# Reshaping a nanobody against a bacterial PilZ domain protein

A phenylalanine provides the only aromatic side chain in this binding site, amid aliphatic, polar and charged neighbors on the strands and loops of a bacterial PilZ domain-containing protein. A script mutated a nanobody against that surface, building each variant on the best design so far, called the baseline. Every complex here was modeled, so structures and binding outcomes alike are predictions rather than measurements.

The target: MGEEKRQFPRVEVTWPVTMLTAQGPIEGEVNNISLGGAFVHCKEQPESNETFRMIIKVPHSRQFLRASARVARSNIYNPEGADEPRGIGVRFVEISDDDRQYIREVVAEQQ

The starting nanobody: EVQLVESGGGLVQAGGSLRLSCVASGISFKNWLLAWYRQPPGNERDWVATIFGDEELYADSVKGRFTVSRDNAKNTLYLQMNSLEPEDTATYYCWDLFLMIWGQGTLVTVSS

Co-folded model of the target and the binder:
Amino acid sequence: MGEEKRQFPRVEVTWPVTMLTAQGPIEGEVNNISLGGAFVHCKEQPESNETFRMIIKVPHSRQFLRASARVARSNIYNPEGADEPRGIGVRFVEISDDDRQYIREVVAEQQ
Amino acid sequence: EVQLVESGGGLVQAGGSLRLSCVASGISFKNWLLAWYRQPPGNERDWVATIFGDEELYADSVKGRFTVSRDNAKNTLYLQMNSLEPEDTATYYCWDLFLMIWGQGTLVTVSS
Repeated sequence: MGEEKRQFPRVEVTWPVTMLTAQGPIEGEVNNISLGGAFVHCKEQPESNETFRMIIKVPHSRQFLRASARVARSNIYNPEGADEPRGIGVRFVEISDDDRQYIREVVAEQQ
Repeated sequence: EVQLVESGGGLVQAGGSLRLSCVASGISFKNWLLAWYRQPPGNERDWVATIFGDEELYADSVKGRFTVSRDNAKNTLYLQMNSLEPEDTATYYCWDLFLMIWGQGTLVTVSS
């Protein structure tokens, strides 16, 4: 059980993303992604307990990945020059089987 | 080359309606993330509405008054603006996440 979660490797990417929140869109960049979540470079975050939509543009594709997500951790308030990049880690709550399979393929191809 | 061209702006009295259009050339809108933004005079651009597939989201200030829609056959994004208020005065721009730049915008002026 826990070992299977440890086999969700993250792949580094530079994919534009829009997070559609109750307070409006937040633009950012996905800097890594796995089957379970992503890290988004951004200057604002959704409410910590809000479920929000993510629309991720995949380069070299006319497709978008869509997920529902929640904030899992936040580096938004880190001081300038902190070791961790500014942004948030998000956990996917819902994602279609097709989009999940695409992420699986991207992660596998970059390993 | 992909271009976005806004039209339909103009002068309207408070309480009136306008319908804005944004036509894409060079590529179809199918499955694109599309949005309307507006820039009031002397201010920054503000988000107005977003459409992706069947999903529509609106800024609180326009909910119930504005409707975003699209016609894929015409590669056109629409913004129906009803019950216009002087605070809606702005240049309206469409925007596309898929590496699109802004169009020239269309000016909407709402007189009291």

Residues are numbered sequentially along each chain, without an antibody numbering scheme. Mutations always refer to the binder.

## Variant 1: Glu55 to Tyr, Leu97 to Tyr

The binder's Glu55, in CDR2, formed a salt bridge with target Arg53, while its Leu97, in CDR3, grazed target Thr18 and Glu27. Changing both to tyrosine made the binder less sticky in the prediction. The variant had no reliable docked position. Losing the charge pair or adding bulky rings could have been responsible, and the starting design remained the baseline.

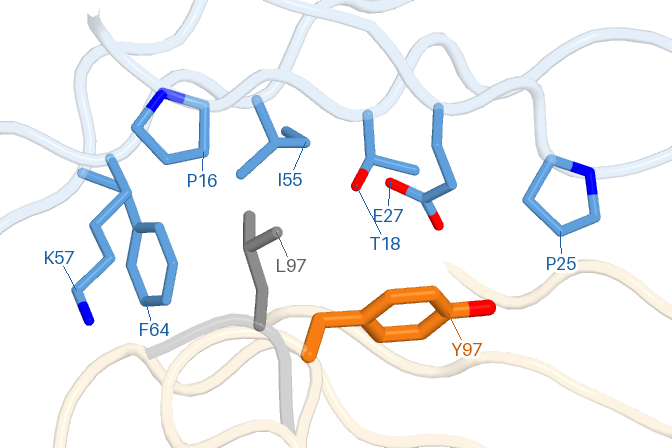
Leu97 to Tyr near target Thr18, Pro25 and Glu27, with the old side chain gray, the new one orange and target residues blue. Throughout, dashed lines are the polar contacts of just the one model drawn; a bond that most other predictions lack is treated as absent in the text.

## Variant 2: Trp32 to Phe

Trp32, in CDR1, only brushed target Phe64. With phenylalanine there, predicted binding was comparable. The smaller ring made glancing contact with target Arg62 and Phe64, suggesting that neither aromatic contributed much. The mutation was not kept.

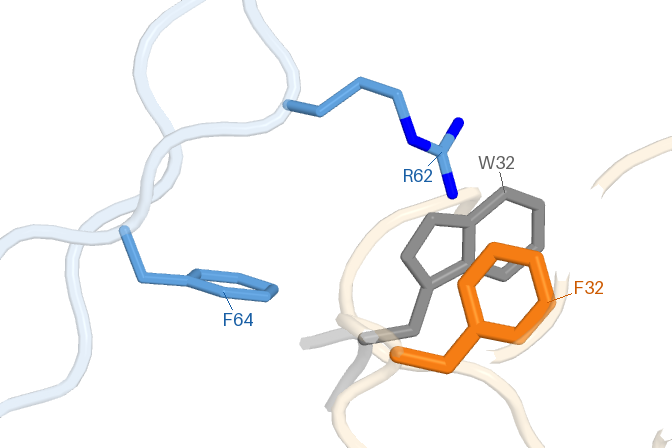
Trp32 to Phe beside target Arg62 and Phe64.

## Variant 3: Asn31 to Arg, Phe52 to Ser

Asn31, in CDR1, lightly touched target Phe64, and Phe52, in CDR2, rested against target Ile55 and Arg66. The complex bearing arginine and serine at these positions was predicted to be much looser, with no dependable pose. Serine may have left a hydrophobic surface uncovered, or arginine may have been unwelcome near the target's positive charges. Both were dropped.

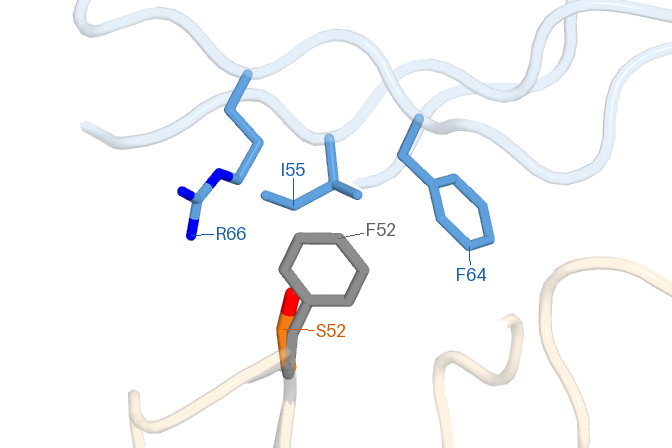
Phe52 to Ser, laid onto the baseline's pose, with target Ile55, Phe64 and Arg66.

## Variant 4: Ile27 to Gln, Phe52 to Trp

Ile27, in CDR1, had no lasting contact with the target and became glutamine. Phe52, lying on target Ile55 and Arg66, grew to tryptophan. Predicted affinity fell sharply, and the modeling could not place the binder with confidence. The larger ring may not have fitted, although an effect of Gln27 on the loop could not be excluded. The baseline stood.

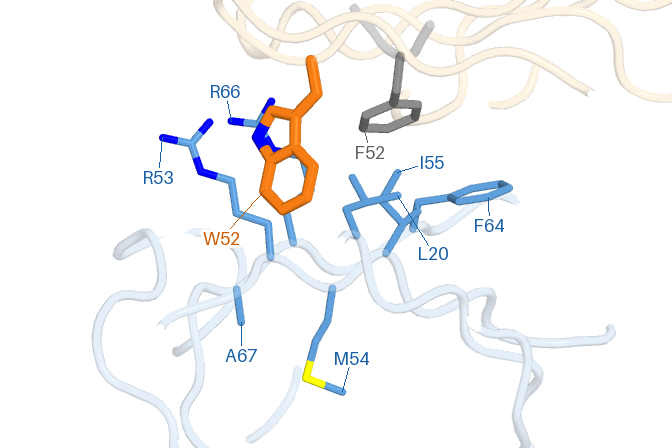
Phe52 to Trp among target Leu20, Arg53, Ile55, Phe64 and Arg66.

## Variant 5: Gly53 to Leu, Glu55 to Asp

In CDR2, Gly53 made no steady target contact, and Glu55 paired with target Arg53. Substituting leucine and aspartate was beneficial for predicted binding.

The binder's Leu53 settled against target Arg66, and its Asp55 formed salt bridges with both target Arg53 and Arg66. Binder Asp54 also gained a bridge to that Arg66, while binder Asn31 closed onto target Phe64. Arginine offers a charged tip on a hydrocarbon stem, so acids flanked by a leucine plausibly suited both parts. Neither mutation could be credited alone, and the pair became the baseline.

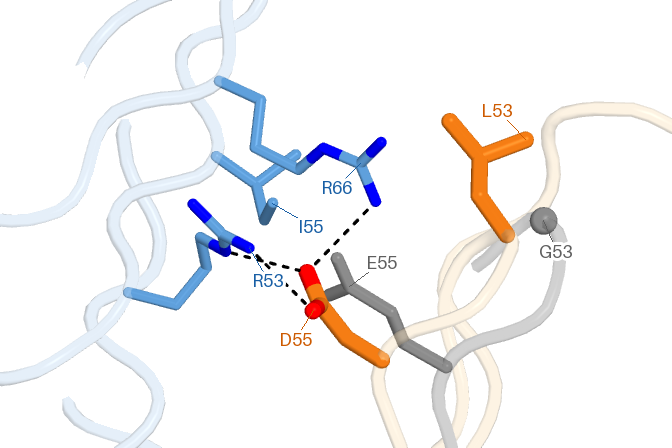
Gly53 to Leu and Glu55 to Asp with target Arg53, Ile55 and Arg66.

## Variant 6: Thr50 to Met, Phe98 to Met

Thr50, in CDR2, skimmed target Leu20 and Pro25, while Phe98, in CDR3, lay against target Ile55, Lys57 and Phe64. Methionine at both positions left the modeled binder far less sticky, without a trustworthy pose. A flexible chain may have been a poor substitute for the flat ring, or Met50 may have crowded the interface. Neither was retained.

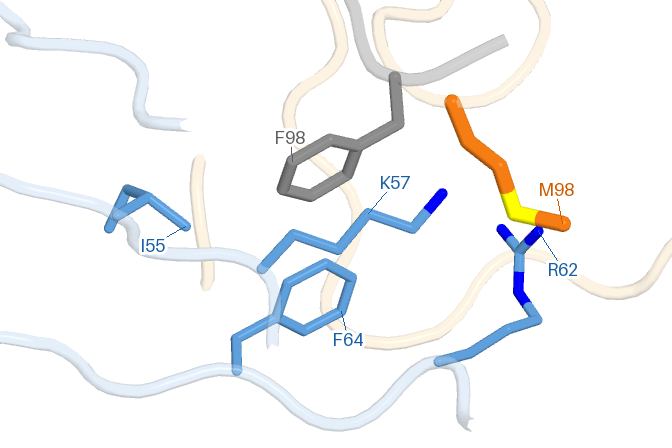
Phe98 to Met, laid onto the baseline's pose, with target Ile55, Lys57 and Phe64.

## Variant 7: Phe52 to Met, Leu97 to Ile

The binder's Phe52 now contacted target Ile55, Phe64 and Arg66, and its Leu97 sat on target Pro25. With methionine and isoleucine in their places, binding was expected to be much poorer. No clear docking emerged. Both replacements were hydrophobic, which suggested that shape mattered at one or both positions. The baseline was unchanged.

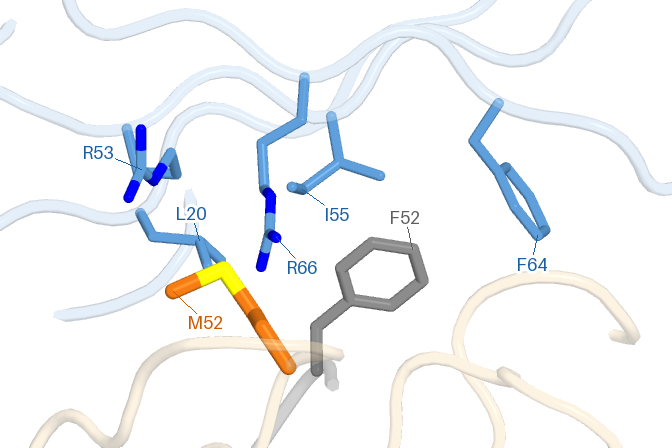
Phe52 to Met, laid onto the baseline's pose, with target Ile55, Phe64 and Arg66.

## Variant 8: Leu53 to Met, Phe98 to Gly

Binder Leu53, resting on target Arg66, became methionine. Phe98, which covered target Ile55, Lys57 and Phe64, became glycine. The predicted complex was far looser and its arrangement uncertain. Removing an entire aromatic side chain, while making CDR3 more flexible, seemed the likelier cause, though it was not isolated. The pair was discarded.

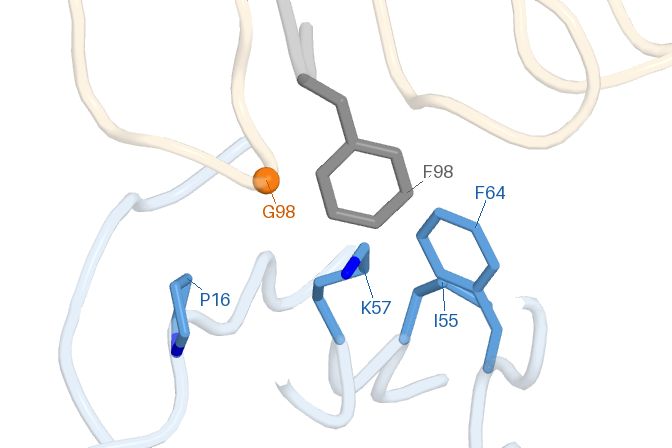
Phe98 to Gly near target Pro16, Ile55, Lys57 and Phe64.

## Variant 9: Leu97 to Val, Phe98 to His

These CDR3 neighbors touched different areas, Leu97 meeting target Pro25 and Phe98 meeting target Ile55, Lys57 and Phe64. With valine and histidine, computed affinity dropped steeply, and no convincing pose remained. Valine has less reach than leucine, and histidine's ring is smaller and more polar than phenylalanine's, so either could have weakened the packing. The baseline stayed.

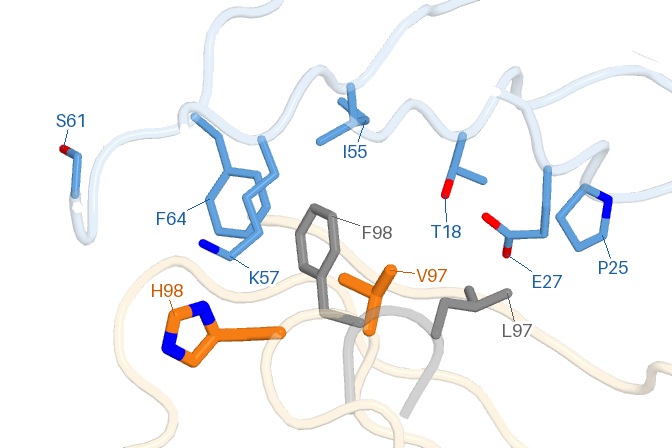
Leu97 to Val and Phe98 to His with target Pro25, Glu27, Ile55, Lys57 and Phe64.

## Variant 10: Trp32 to Ser, Leu97 to Asp

The binder's Trp32 just reached target Arg62, and its Leu97 leaned on target Pro25. Replacing them with serine and aspartate was very harmful to predicted binding, and the binder's placement became unreliable. Aspartate would have brought negative charge to a nonpolar contact near target Glu27, but this variant alone could not assign blame. It was set aside.

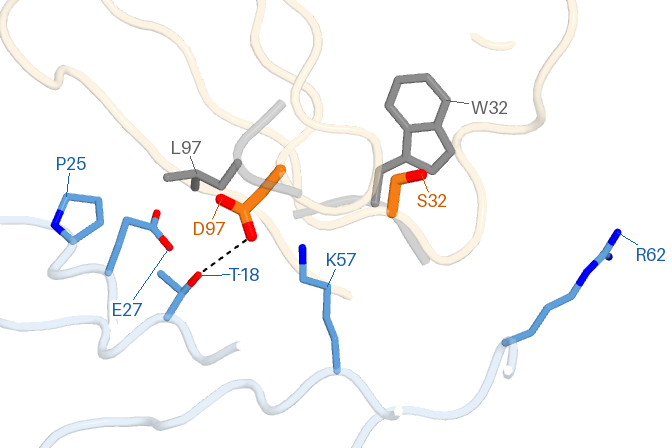
Trp32 to Ser and Leu97 to Asp with target Pro25, Glu27 and Arg62.

## Variant 11: Trp32 to Ser

Here Trp32, with its marginal contact to target Arg62, became serine on its own. This made the binder stickier in the prediction. Serine also only grazed target Arg62, so the contacts did not explain the gain. The result did point to Asp97 as the trouble in the previous variant. Ser32 joined the baseline.

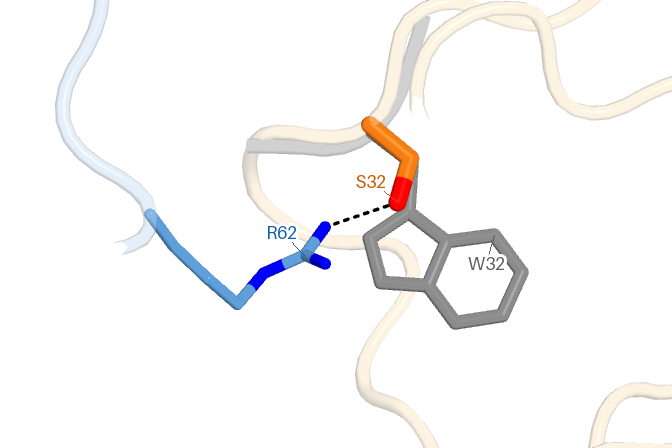
Trp32 to Ser beside target Arg62.

## Variant 12: Asp55 to Arg

The binder's Asp55 bridged target Arg53 and Arg66. With arginine in its place, binding was predicted to be far poorer, and no credible pose was found. The reversal probably traded attraction to those arginines for repulsion, with added bulk as well. Asp55 stayed.

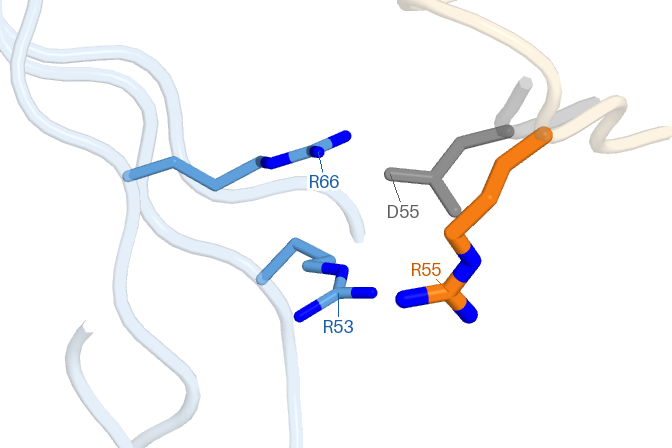
Asp55 to Arg, laid onto the baseline's pose, facing target Arg53 and Arg66.

## Variant 13: Leu33 to Phe

Leu33, in CDR1, nestled against target Thr18 and Ile55. The complex bearing phenylalanine there was expected to be much looser, and its geometry was unresolved. This single mutation suggested that a space suited to leucine could not accommodate a larger, rigid ring. Leucine was retained.

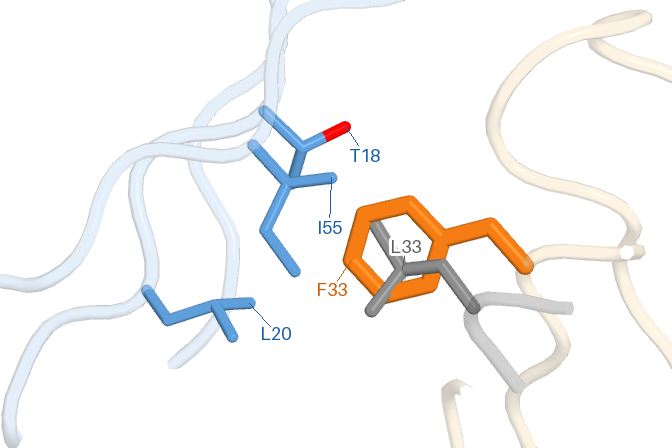
Leu33 to Phe with target Thr18, Leu20 and Ile55.

## Variant 14: Asn31 to Tyr, Leu33 to Ser

In CDR1, Asn31 lay against target Phe64, and Leu33 against target Thr18 and Ile55. With tyrosine and serine respectively, predicted affinity fell a long way, leaving no well-defined complex. Serine may have underfilled the space that phenylalanine seemed to overfill, though Tyr31 could also have interfered. Neither was carried forward.

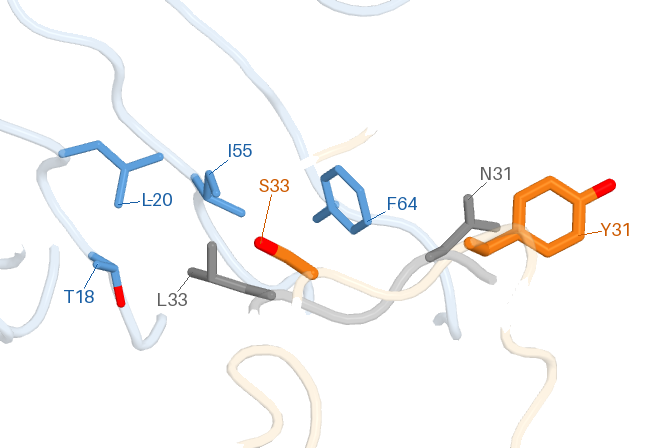
Asn31 to Tyr and Leu33 to Ser with target Thr18, Leu20, Ile55 and Phe64.

## Variant 15: Phe98 to Val

In this baseline, the binder's Phe98 pressed on target Ile55 and Lys57. Changing it to valine was strongly detrimental to modeled binding.

Valine touched target Lys57 and Phe64 but not target Ile55. Binder Asn31 also lost its packing on target Phe64, and binder Leu97 lost the contact it had made with target Glu27. The ring apparently helped seat the surrounding interface, in keeping with the earlier methionine, glycine and histidine variants. Phe98 stayed.

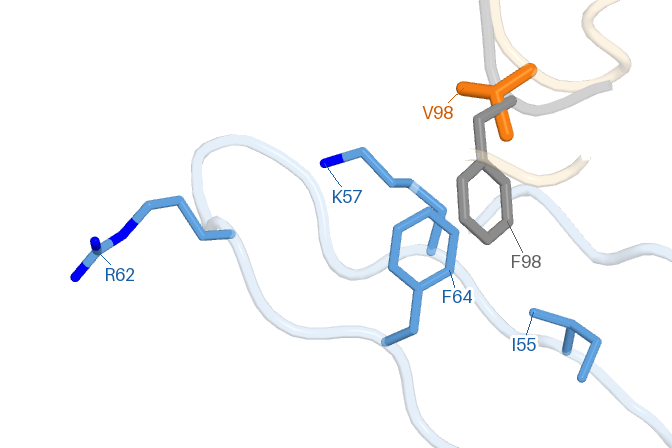
Phe98 to Val with target Ile55, Lys57, Arg62 and Phe64.

## Variant 16: Phe52 to Leu, Asp55 to Glu

Binder Phe52 spanned target Ile55, Phe64 and Arg66, and binder Asp55 paired with target Arg53 and Arg66. Leucine and glutamate at these positions rendered the binder far less sticky in the model.

Leucine kept target Ile55 and Phe64, and glutamate kept target Arg53, but both lost target Arg66. Binder Leu97 also slipped off target Glu27. The weakened hold on Arg66 was a plausible cause, though the mutations' shares were unknown. The baseline held.

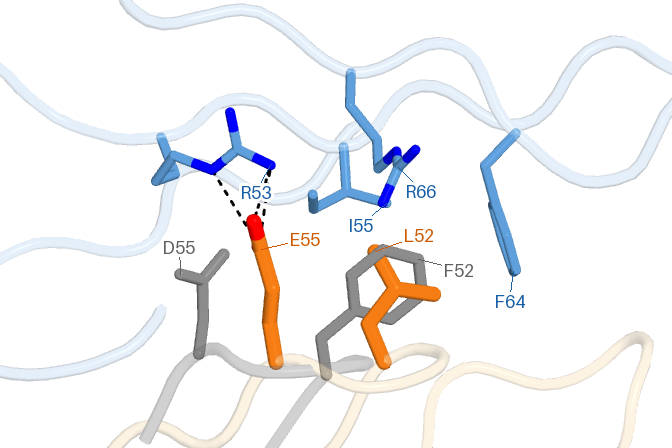
Phe52 to Leu and Asp55 to Glu with target Arg53, Ile55, Phe64 and Arg66.

## Variant 17: Leu57 to Lys, Met100 to Lys

Leu57, in CDR2, rested on target Leu20 and Thr21, while Met100, in CDR3, scarcely touched target Glu27. With lysine at both positions, binding was predicted to be better.

The binder's Lys57 kept the contact with target Thr21 and formed a salt bridge with target Glu50, and its Lys100 paired with target Glu27. Binder Asp55 added packing against target Arg53, although binder Leu97 came away from target Glu27. Lysine's long chain probably preserved some packing while delivering charge to the target's acids. Both mutations entered the baseline.

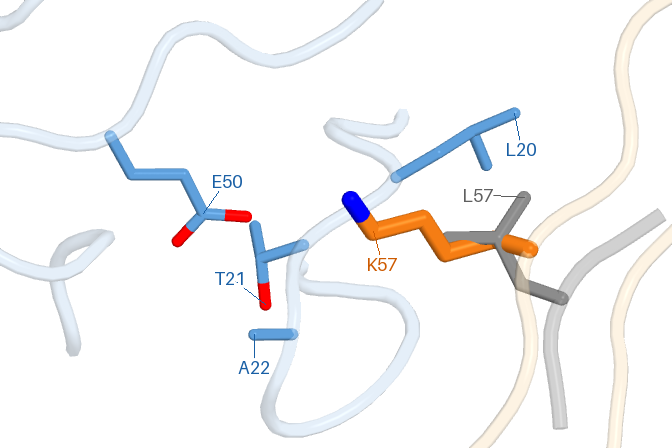
Leu57 to Lys with target Leu20, Thr21, Ala22 and Glu50.

## Variant 18: Lys100 to Thr

Lys100, the salt-bridge partner of target Glu27, became threonine. The resulting complex was predicted to be looser. Short and uncharged, threonine made no persistent target contact, which supported a real contribution from the lysine's charge and reach in the model. Lys100 was kept.

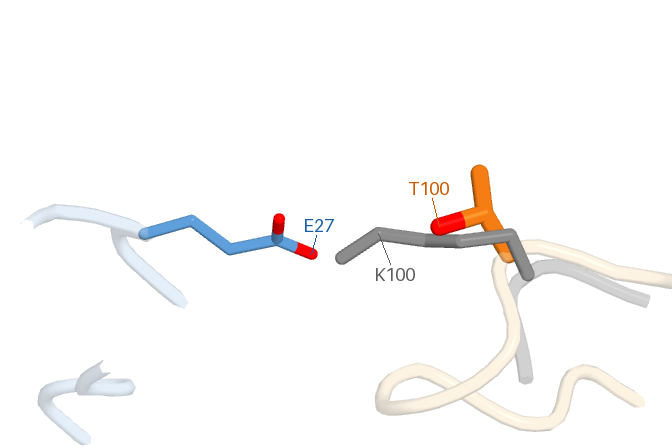
Lys100 to Thr near target Glu27.

## The final design

The best design overall was variant 17, carrying Trp32 to Ser, Gly53 to Leu, Glu55 to Asp, Leu57 to Lys and Met100 to Lys. It was predicted to bind far better than the starting nanobody, with a confidently modeled interface.

Its sequence: EVQLVESGGGLVQAGGSLRLSCVASGISFKNSLLAWYRQPPGNERDWVATIFLDDEKYADSVKGRFTVSRDNAKNTLYLQMNSLEPEDTATYYCWDLFLKIWGQGTLVTVSS

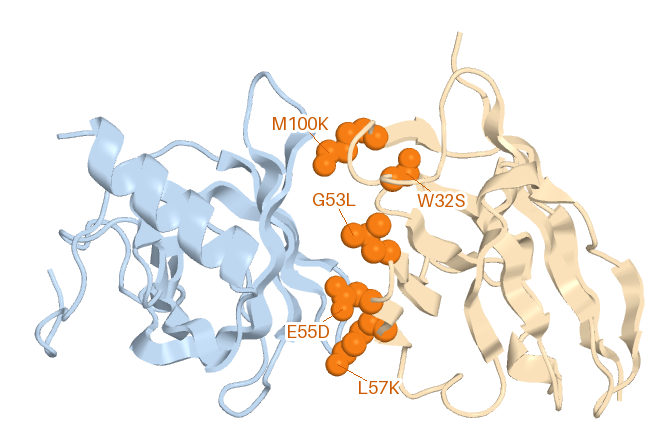
The final complex, with the target pale blue, the binder pale orange and side chains that differ from the start as orange spheres.

## What this target wants

The predictions favored a closely fitted hydrophobic core. The binder's Phe52 lay on target Ile55, Phe64 and Arg66, its Phe98 on target Lys57, its Leu33 on target Thr18 and its Leu97 on target Pro25. Every variant that altered one of these binder positions fared worse, although only 33 and 98 were tested alone. Binder Asn31 added packing on target Phe64, and framework Trp47, never mutated, covered target Gln23, Gly24 and Pro25.

Around that core, the models favored complementary charges. Aspartates at binder positions 54 and 55, with leucine at 53, suited target Arg53 and Arg66. Lysines at binder positions 57 and 100 suited target Glu50 and Glu27. At the peripheral binder position 32, serine did better than an aromatic ring.

The changes to avoid, by these predictions, were positive charge at binder position 55, acid at 97, a short neutral residue at 100, and reshaping the core phenylalanines and leucines, even with other hydrophobic side chains.